# Substitutions in a nanobody against interferon-stimulated 20 kDa exonuclease-like 2

The target is interferon-stimulated 20 kDa exonuclease-like 2 from *Schistosoma japonicum*: MVGVGPENSNALGRISIVGYAGEVLCNITVKPEGEVCDYRTSWSGLREEDMLHAMPYPYVRKQVESIMHNRIVVGHMLENDFAVLNVKHPPHLVRDTGKVPYPKLLAGFPIQIPIGLRALTLRLFGISIQNAEHCSIEDARASMAIYRLVKNMWEADLLKTSQ

The starting binder is a nanobody, numbered, like the target, sequentially along its chain: EVKLVESGGGLVQPGGSLRLSCAASGSISRFQLVGWYRQTPGKQRDLVADIFFDGGTIYGDSVKGRFTISRDNTKNTVYLQMNSLKPEDTAVYYCYGSDYDDKDYWGQGTQVTVSS

Predicted structure:
Amino acid sequence: MVGVGPENSNALGRISIVGYAGEVLCNITVKPEGEVCDYRTSWSGLREEDMLHAMPYPYVRKQVESIMHNRIVVGHMLENDFAVLNVKHPPHLVRDTGKVPYPKLLAGFPIQIPIGLRALTLRLFGISIQNAEHCSIEDARASMAIYRLVKNMWEADLLKTSQ
Amino acid sequence: EVKLVESGGGLVQPGGSLRLSCAASGSISRFQLVGWYRQTPGKQRDLVADIFFDGGTIYGDSVKGRFTISRDNTKNTVYLQMNSLKPEDTAVYYCYGSDYDDKDYWGQGTQVTVSS
Repeated sequence: MVGVGPENSNALGRISIVGYAGEVLCNITVKPEGEVCDYRTSWSGLREEDMLHAMPYPYVRKQVESIMHNRIVVGHMLENDFAVLNVKHPPHLVRDTGKVPYPKLLAGFPIQIPIGLRALTLRLFGISIQNAEHCSIEDARASMAIYRLVKNMWEADLLKTSQ
Repeated sequence: EVKLVESGGGLVQPGGSLRLSCAASGSISRFQLVGWYRQTPGKQRDLVADIFFDGGTIYGDSVKGRFTISRDNTKNTVYLQMNSLKPEDTAVYYCYGSDYDDKDYWGQGTQVTVSS
């Protein structure tokens, strides 16, 4: 079981994967296709100097697919991350904390309103993430922590609907 | 484009009080979360206080019991009441908002200095 925490933009600049206990399994800066004109450092957490060590996109995709193979993948609003990486993952092995009601119910939020990872983490744990620059390791750890908080209820419901 | 403009910063003696205001150029009811963060030179921005759309509040450990965040949706304004101020509260204070599309908005900052 791994948690994915890419940057919050539509363009993939860094991807991090953590294990169930929060241990870093992958933290790769991705070289986007084409020349980078604006790093958006205040929001993305990336700088031009970070791109000097960035890995090619096909290499990153292969590493991510290898880590995700036959594992439950945990994240928040994962569809964008999968689309940017151009990867597929079996739906029964996906746990998207942004697509289920359990974290919102525990946090006391209306289930029909989309709630961001920052707000959810702050409400549930009192921990502030993404204070100035988004950190993909921090995001991956937060998503995994939310999953672990609600997983007993969530997984029990999945077993009921399989009947 | 939504703009956040802070006011109310300045110089105050230890033990004193100060009230910060943050005016939004649009409705603050568009935000799932609004609040205040502070930064000293060479350090990351730290949580001071956040208030959720439903009225719930969260405070940084160092300000609990001394600071109070509130919002007035009719005035599109977020307030930070700072009491019992200490020299370590000296920082640039930033207004912050996160909308329901998870987009972040930051103000330009206002300086608060606590000094005898």

Every structure and every outcome below is computed, resting on a model's own judgement of the interface, and none has been measured.

## 1. Glutamine 32 to tyrosine

Problem: Imagine a version of this binder that differs from the starting design, the first parent, only by glutamine 32 to tyrosine, in CDR1. How does its affinity for the target compare?

Solution: Lower predicted affinity than the parent, which stays in place. Gln32 hydrogen-bonds through its side chain to the backbone of the target's Gly116 and rests against Ala119. Tyr32 has no reliably modelled position. Tyrosine lacks glutamine's amide and is bulkier, which may be why it suits this spot less.

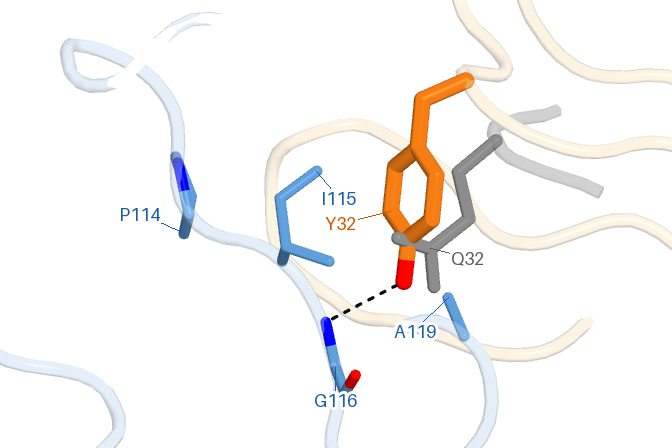
Close-up of glutamine 32 to tyrosine, with the old side chain in gray, the new one in orange and the target's Pro114, Ile115, Gly116 and Ala119 in blue. These views use one predicted model apiece and draw its polar contacts as dashes; some don't hold up in repeat predictions, and the text doesn't count them.

## 2. Aspartate 101 to phenylalanine

Problem: Identify the impact of aspartate 101 to phenylalanine, in CDR3, on the binding strength of this binder.

Solution: Predicted binding strength increases, and the substitution is carried into a new parent. Neither Asp101 nor Phe101 holds a steady contact with the target. The one recorded gain is elsewhere, where the binder's framework Arg45 now packs against the target's Asn131. The contacts do not really explain the improvement.

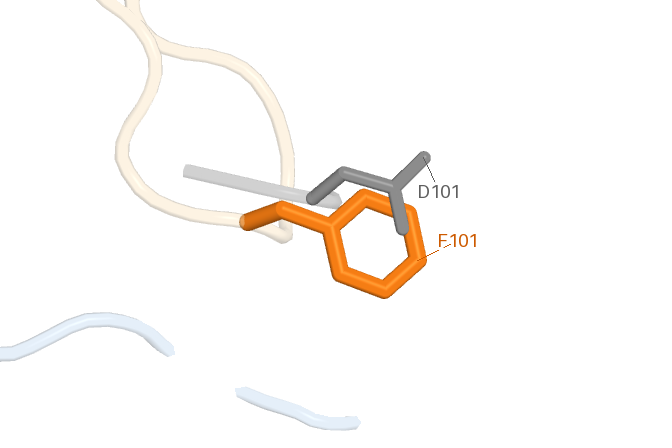
Close-up of aspartate 101 to phenylalanine, where no target residue is close enough to be drawn.

## 3. Aspartate 54 to asparagine

Problem: Does aspartate 54 to asparagine, in CDR2, render the binder less effective at binding the target?

Solution: Yes, far less effective by prediction, so the parent is kept. Asp54 forms a salt bridge with the target's Arg123, whereas Asn54 cannot be placed with confidence. Asparagine is close to aspartate in size but carries no charge, so the lost charge is the likely reason.

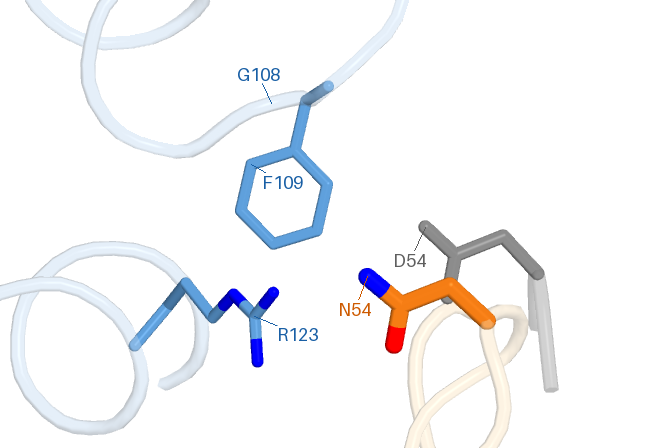
Close-up of aspartate 54 to asparagine, with the target's Gly108, Phe109 and Arg123.

## 4. Aspartate 54 to methionine

Problem: Summarise the binding consequence of the aspartate 54 to methionine variant, at the same CDR2 position, for the target.

Solution: Strongly reduced binding, according to the model, and the parent is unchanged. Again the salt bridge with the target's Arg123 has no replacement, and Met54 has no dependable pose. Methionine is uncharged too, so both variants fit the inference that a negative charge matters here.

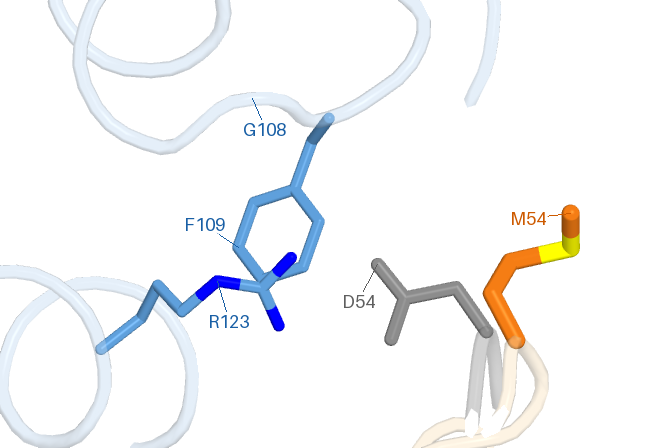
Close-up of aspartate 54 to methionine, laid onto the earlier design's pose, with the target's Gly108, Phe109 and Arg123.

## 5. Aspartate 104 to glutamate

Problem: Is it true that aspartate 104 to glutamate, in CDR3, leaves binding to the target unaffected?

Solution: No, binding is predicted to drop, and the parent stays. Asp104 hydrogen-bonds to the target's His134. The longer Glu104 gives that up, forming a salt bridge with the target's Arg118 and packing on its Trp43. The binder's Trp106 also loses its contact with the target's Asn131. The new salt bridge apparently does not repay these losses.

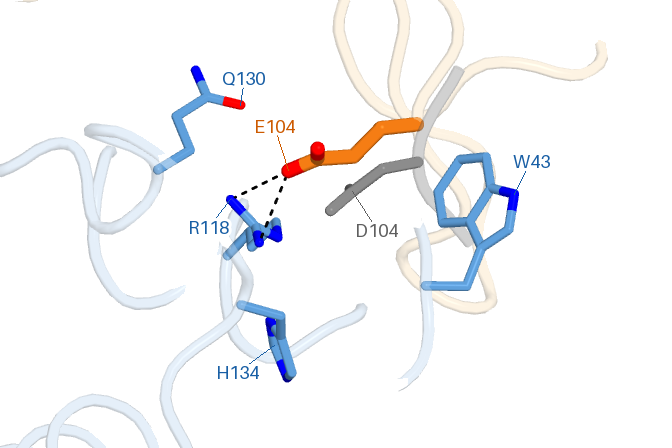
Close-up of aspartate 104 to glutamate, with the target's Trp43, Arg118, Gln130 and His134.

## 6. Glutamine 32 to asparagine

Problem: What is the expected affinity change for the glutamine 32 to asparagine variant, back in CDR1?

Solution: An increase, and Asn32 joins the parent. Gln32 bonds to the backbone of the target's Gly116 and touches Ala119. Asn32 keeps both contacts, adds a hydrogen bond to the backbone of Pro114 and packs on Ile115. The shorter side chain keeps the amide, which probably suits this stretch of exposed backbone. Nearby, the binder's Asp54 gains contact with Phe109 and its Asp102 with Gln130, while Tyr37 and Arg45 lose their packing on Asn131.

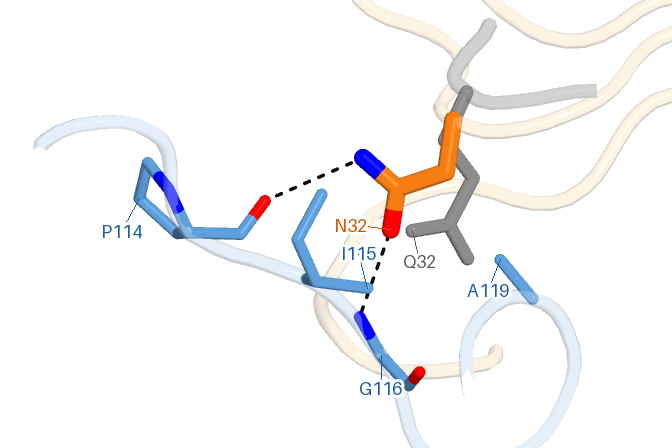
Close-up of glutamine 32 to asparagine, with the target's Pro114, Ile115, Gly116 and Ala119.

## 7. Tyrosine 100 to histidine

Problem: Imagine a version of this binder that differs from the parent only by tyrosine 100 to histidine, in CDR3. How does its affinity for the target compare?

Solution: Comparable predicted affinity, roughly unchanged, so the parent keeps Tyr100. Both residues pack against the target's Pro114 and Ile115. Each offers a flat aromatic ring, which may be all this contact needs.

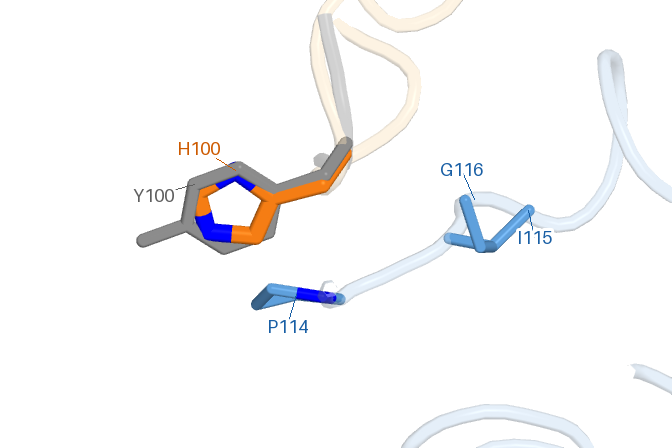
Close-up of tyrosine 100 to histidine, with the target's Pro114, Ile115 and Gly116.

## 8. Glycine 56 to asparagine

Problem: Identify the impact of glycine 56 to asparagine, in CDR2, on the binding strength of this binder.

Solution: Predicted binding strength decreases, and the parent stands. Gly56 makes only marginal contact with the target's Arg123, and Asn56 packs on it properly. Yet the binder's Asp54 loses its contact with Phe109, and its Leu33 exchanges Leu122 for Ala119. The added bulk may disturb these neighbours more than its own contact helps.

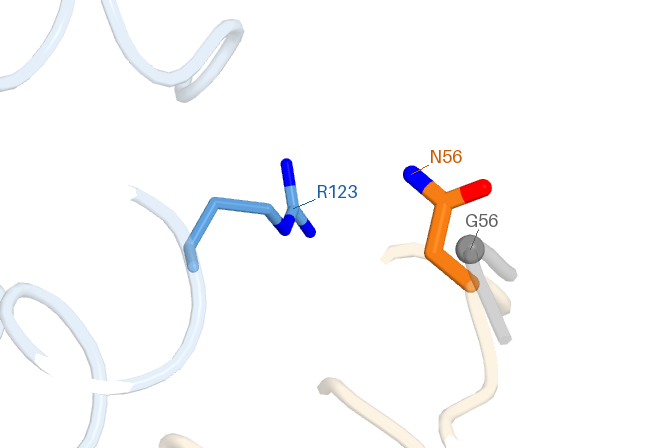
Close-up of glycine 56 to asparagine, with the target's Arg123.

## 9. Aspartate 50 to tyrosine

Problem: Does aspartate 50 to tyrosine, in CDR2, render the binder less effective at binding the target?

Solution: Yes, much less effective in the model's estimate, and the parent remains. Asp50 packs on the target's Leu122. Tyr50 has no steady contact, and the whole pose shifts. The binder's Leu33, Tyr96 and Asp104 lose their contacts with Leu122, Arg118 and His134 respectively. Tyrosine is far larger than aspartate, so crowding is a plausible cause.

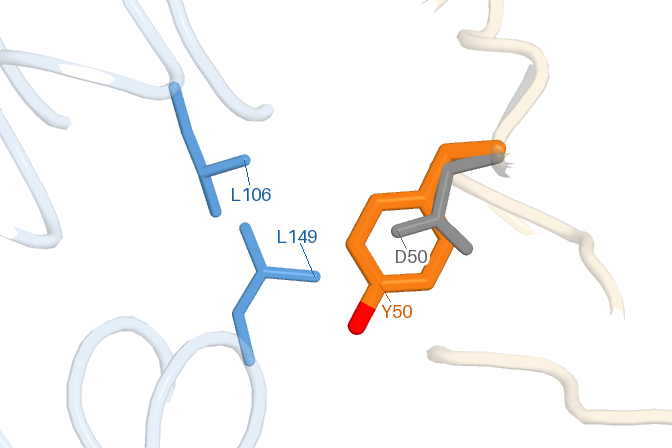
Close-up of aspartate 50 to tyrosine, with the old binder laid onto the new pose and the target's Leu106 and Leu149.

## 10. Phenylalanine 53 to leucine, glycine 56 to threonine, aspartate 102 to tyrosine

Problem: Summarise the binding consequence for the target of the variant combining phenylalanine 53 to leucine and glycine 56 to threonine, both in CDR2, with aspartate 102 to tyrosine, in CDR3.

Solution: Sharply reduced binding is predicted, and none of the three is kept. Phe53 packs on the target's Phe109, Pro110, Ile113 and Ile115, while Gly56 is marginal. Asp102 does more: its side chain bonds to the backbone of Leu117 and Arg118, its own backbone bonds to His134, and it packs on Gly116, Leu117 and Gln130. None of the replacements is placed confidently, and the blame cannot be divided among them.

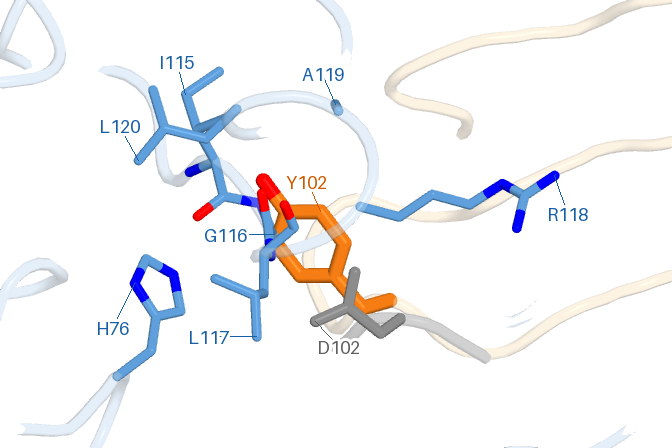
Close-up of aspartate 102 to tyrosine, laid onto the earlier design's pose, with the target's His76 and Ile115 through Leu120.

## 11. Valine 34 to methionine, tyrosine 100 to histidine, aspartate 104 to serine

Problem: Is it true that combining valine 34 to methionine, in CDR1, with tyrosine 100 to histidine and aspartate 104 to serine, both in CDR3, leaves binding to the target unaffected?

Solution: No, binding is predicted to rise, and all three substitutions enter the new parent. Residue 34 has no steady target contact before or after, and His100 keeps the packing on Pro114 and Ile115. Ser104 loses the hydrogen bond to the target's His134 and only grazes Gln130. The contacts therefore do not account for the gain. Tyrosine 100 to histidine is neutral alone in step 7, and the other two are not separated.

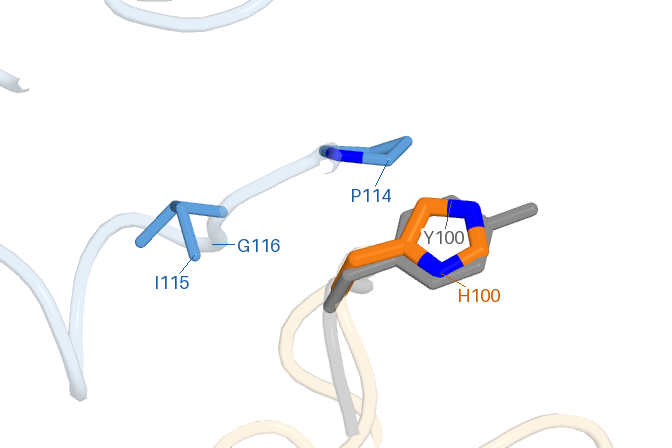
Close-up of tyrosine 100 to histidine, with the target's Pro114, Ile115 and Gly116.

## 12. Lysine 103 to tyrosine

Problem: What is the expected affinity change for the lysine 103 to tyrosine variant, in CDR3?

Solution: None to speak of, and the parent keeps Lys103. The lysine has no steady contact, while Tyr103 packs on the target's Trp43. This extra aromatic contact seems to add little.

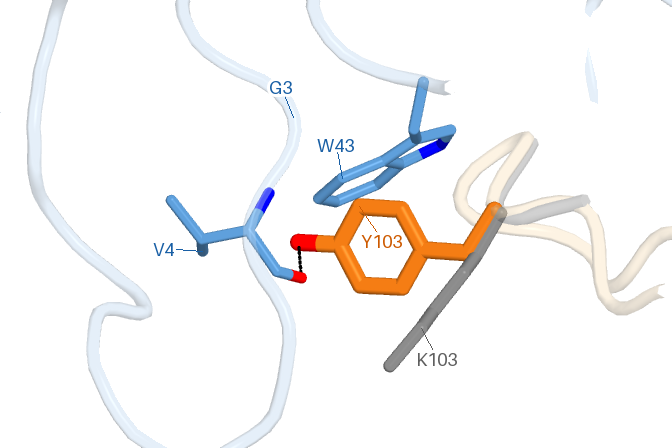
Close-up of lysine 103 to tyrosine, with the target's Gly3, Val4 and Trp43.

## 13. Aspartate 102 to glutamate

Problem: Imagine a version of this binder that differs from the parent only by aspartate 102 to glutamate, in CDR3. How does its affinity for the target compare?

Solution: Much lower predicted affinity, so Asp102 stays. Glu102 still bonds to the backbone of the target's Leu117 and Arg118, and now hydrogen-bonds to Gln130. What disappears is the bond from residue 102's own backbone to His134. The charge is the same, so the extra length is the likely problem.

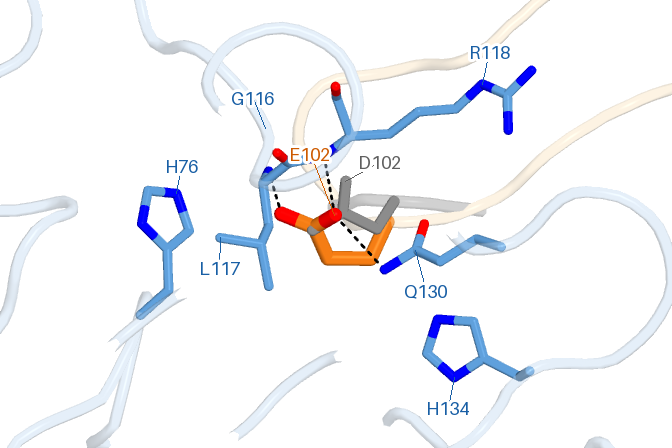
Close-up of aspartate 102 to glutamate, with the target's His76, Gly116, Leu117, Arg118, Gln130 and His134.

## 14. Phenylalanine 53 to glycine

Problem: Identify the impact of phenylalanine 53 to glycine, in CDR2, on the binding strength of this binder.

Solution: Predicted binding strength decreases, and the parent holds. Phe53 covers the target's Phe109, Pro110, Ile113 and Ile115. Gly53 has no side chain to do so, and the neighbouring Asp54 also loses Phe109. Lost hydrophobic contact is the probable reason.

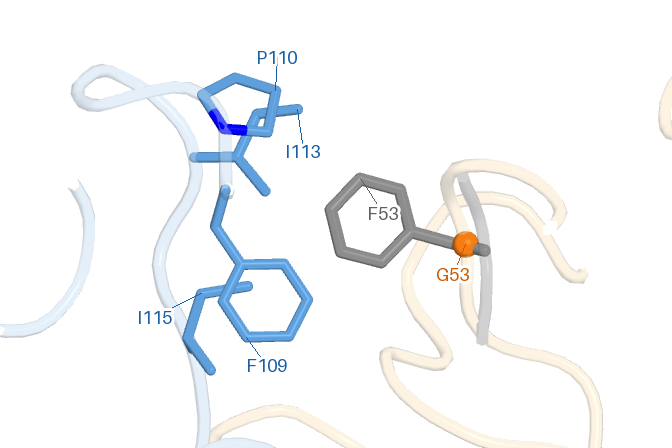
Close-up of phenylalanine 53 to glycine, with the target's Phe109, Pro110, Ile113 and Ile115.

## 15. Asparagine 32 to proline

Problem: Does asparagine 32 to proline, in CDR1, render the binder less effective at binding the target?

Solution: Yes, far less effective by prediction, and Asn32 is retained. Asn32 bonds to the backbone of the target's Pro114 and Gly116, and packs on Ile115 and Ala119. Pro32 has no trustworthy pose, and its side chain cannot hydrogen-bond, which likely contributes.

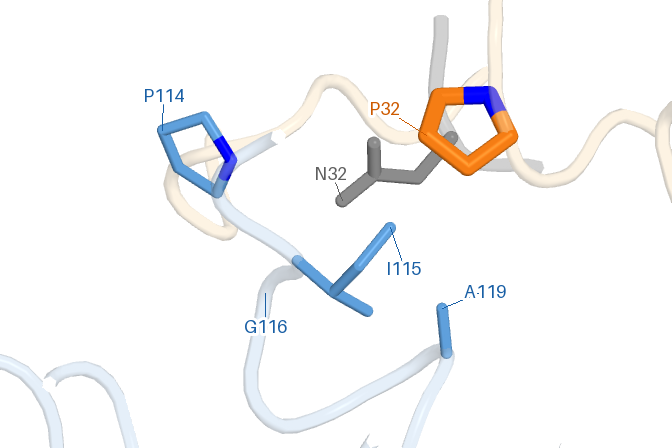
Close-up of asparagine 32 to proline, with the target's Pro114, Ile115, Gly116 and Ala119.

## 16. Phenylalanine 52 to tyrosine, tyrosine 96 to histidine, aspartate 102 to glutamate

Problem: Summarise the binding consequence for the target of the variant combining phenylalanine 52 to tyrosine, in CDR2, with tyrosine 96 to histidine and aspartate 102 to glutamate, both in CDR3.

Solution: Greatly reduced binding, as modelled, and the parent is untouched. Phe52 packs on the target's Phe109, Ala119, Leu122 and Arg123, and Tyr96 on Arg118; none of the three new residues is confidently placed. Aspartate 102 to glutamate is already very costly alone in step 13, so the share of the other two is unknown.

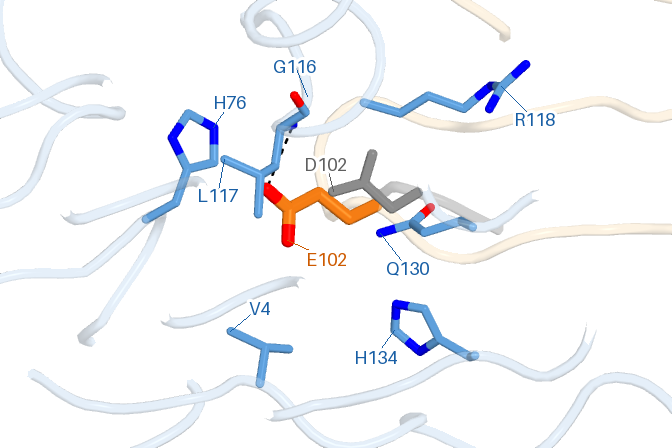
Close-up of aspartate 102 to glutamate, with the target's Val4, His76, Gly116, Leu117, Arg118, Gln130 and His134.

## 17. Isoleucine 28 to leucine, asparagine 32 to glutamate, histidine 100 to tyrosine

Problem: Is it true that combining isoleucine 28 to leucine and asparagine 32 to glutamate, both in CDR1, with histidine 100 to tyrosine, in CDR3, leaves binding to the target unaffected?

Solution: No, binding is predicted to drop, and the parent is kept. Residue 28 has no steady contact either way, and Tyr100 packs just as His100 does. Glu32 keeps the bond to the backbone of Gly116 but loses the one to Pro114, and Asp54 loses Phe109. The missing bond at position 32 may matter, though the three are not tested apart.

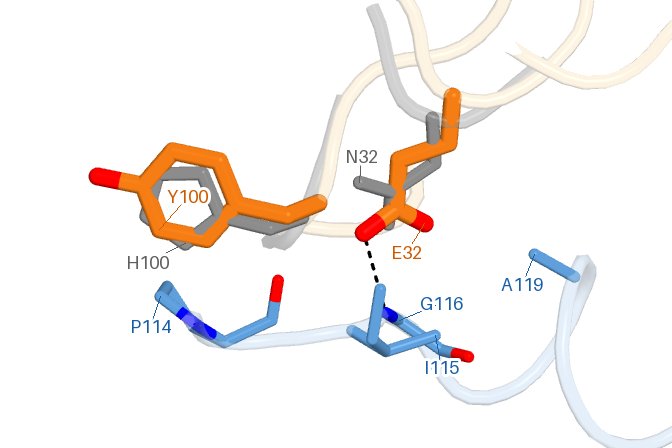
Close-up of asparagine 32 to glutamate and histidine 100 to tyrosine, with the target's Pro114, Ile115, Gly116 and Ala119.

## The overall best design

The best design is the parent set in step 11, carrying Asn32, Met34, His100, Phe101 and Ser104. It is predicted to bind far better than the starting design, with moderate confidence in its modelled interface: EVKLVESGGGLVQPGGSLRLSCAASGSISRFNLMGWYRQTPGKQRDLVADIFFDGGTIYGDSVKGRFTISRDNTKNTVYLQMNSLKPEDTAVYYCYGSDHFDKSYWGQGTQVTVSS

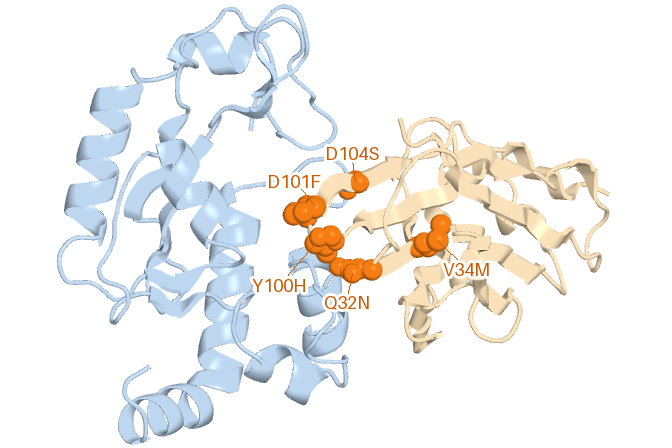
The whole final complex, with the target in pale blue, the binder in pale orange and the side chains that differ from the start as orange spheres.

## What this target wants from a binder

The predictions favor a small amide at position 32, where asparagine meets the exposed backbone of the target's Pro114 and Gly116; tyrosine and proline do worse there, as does glutamate within a trio. They favor a negative charge at position 54, facing Arg123, since both uncharged replacements are very costly. At 102 they favor aspartate specifically, as even glutamate is too much of a change.

Phenylalanine at 53 suits the hydrophobic patch of Phe109, Pro110, Ile113 and Ile115. Phe52 sits on neighbouring Phe109 and Leu122, but its own worth is untested. Position 100 accepts tyrosine or histidine against Pro114 and Ile115, and 103 is tolerant.

Bulk is best avoided at 50, and asparagine at 56. Position 104 is less clear: glutamate weakens predicted binding, while serine appears only in a successful trio. Phe101 helps without touching the target, a reminder that contacts alone do not explain every prediction.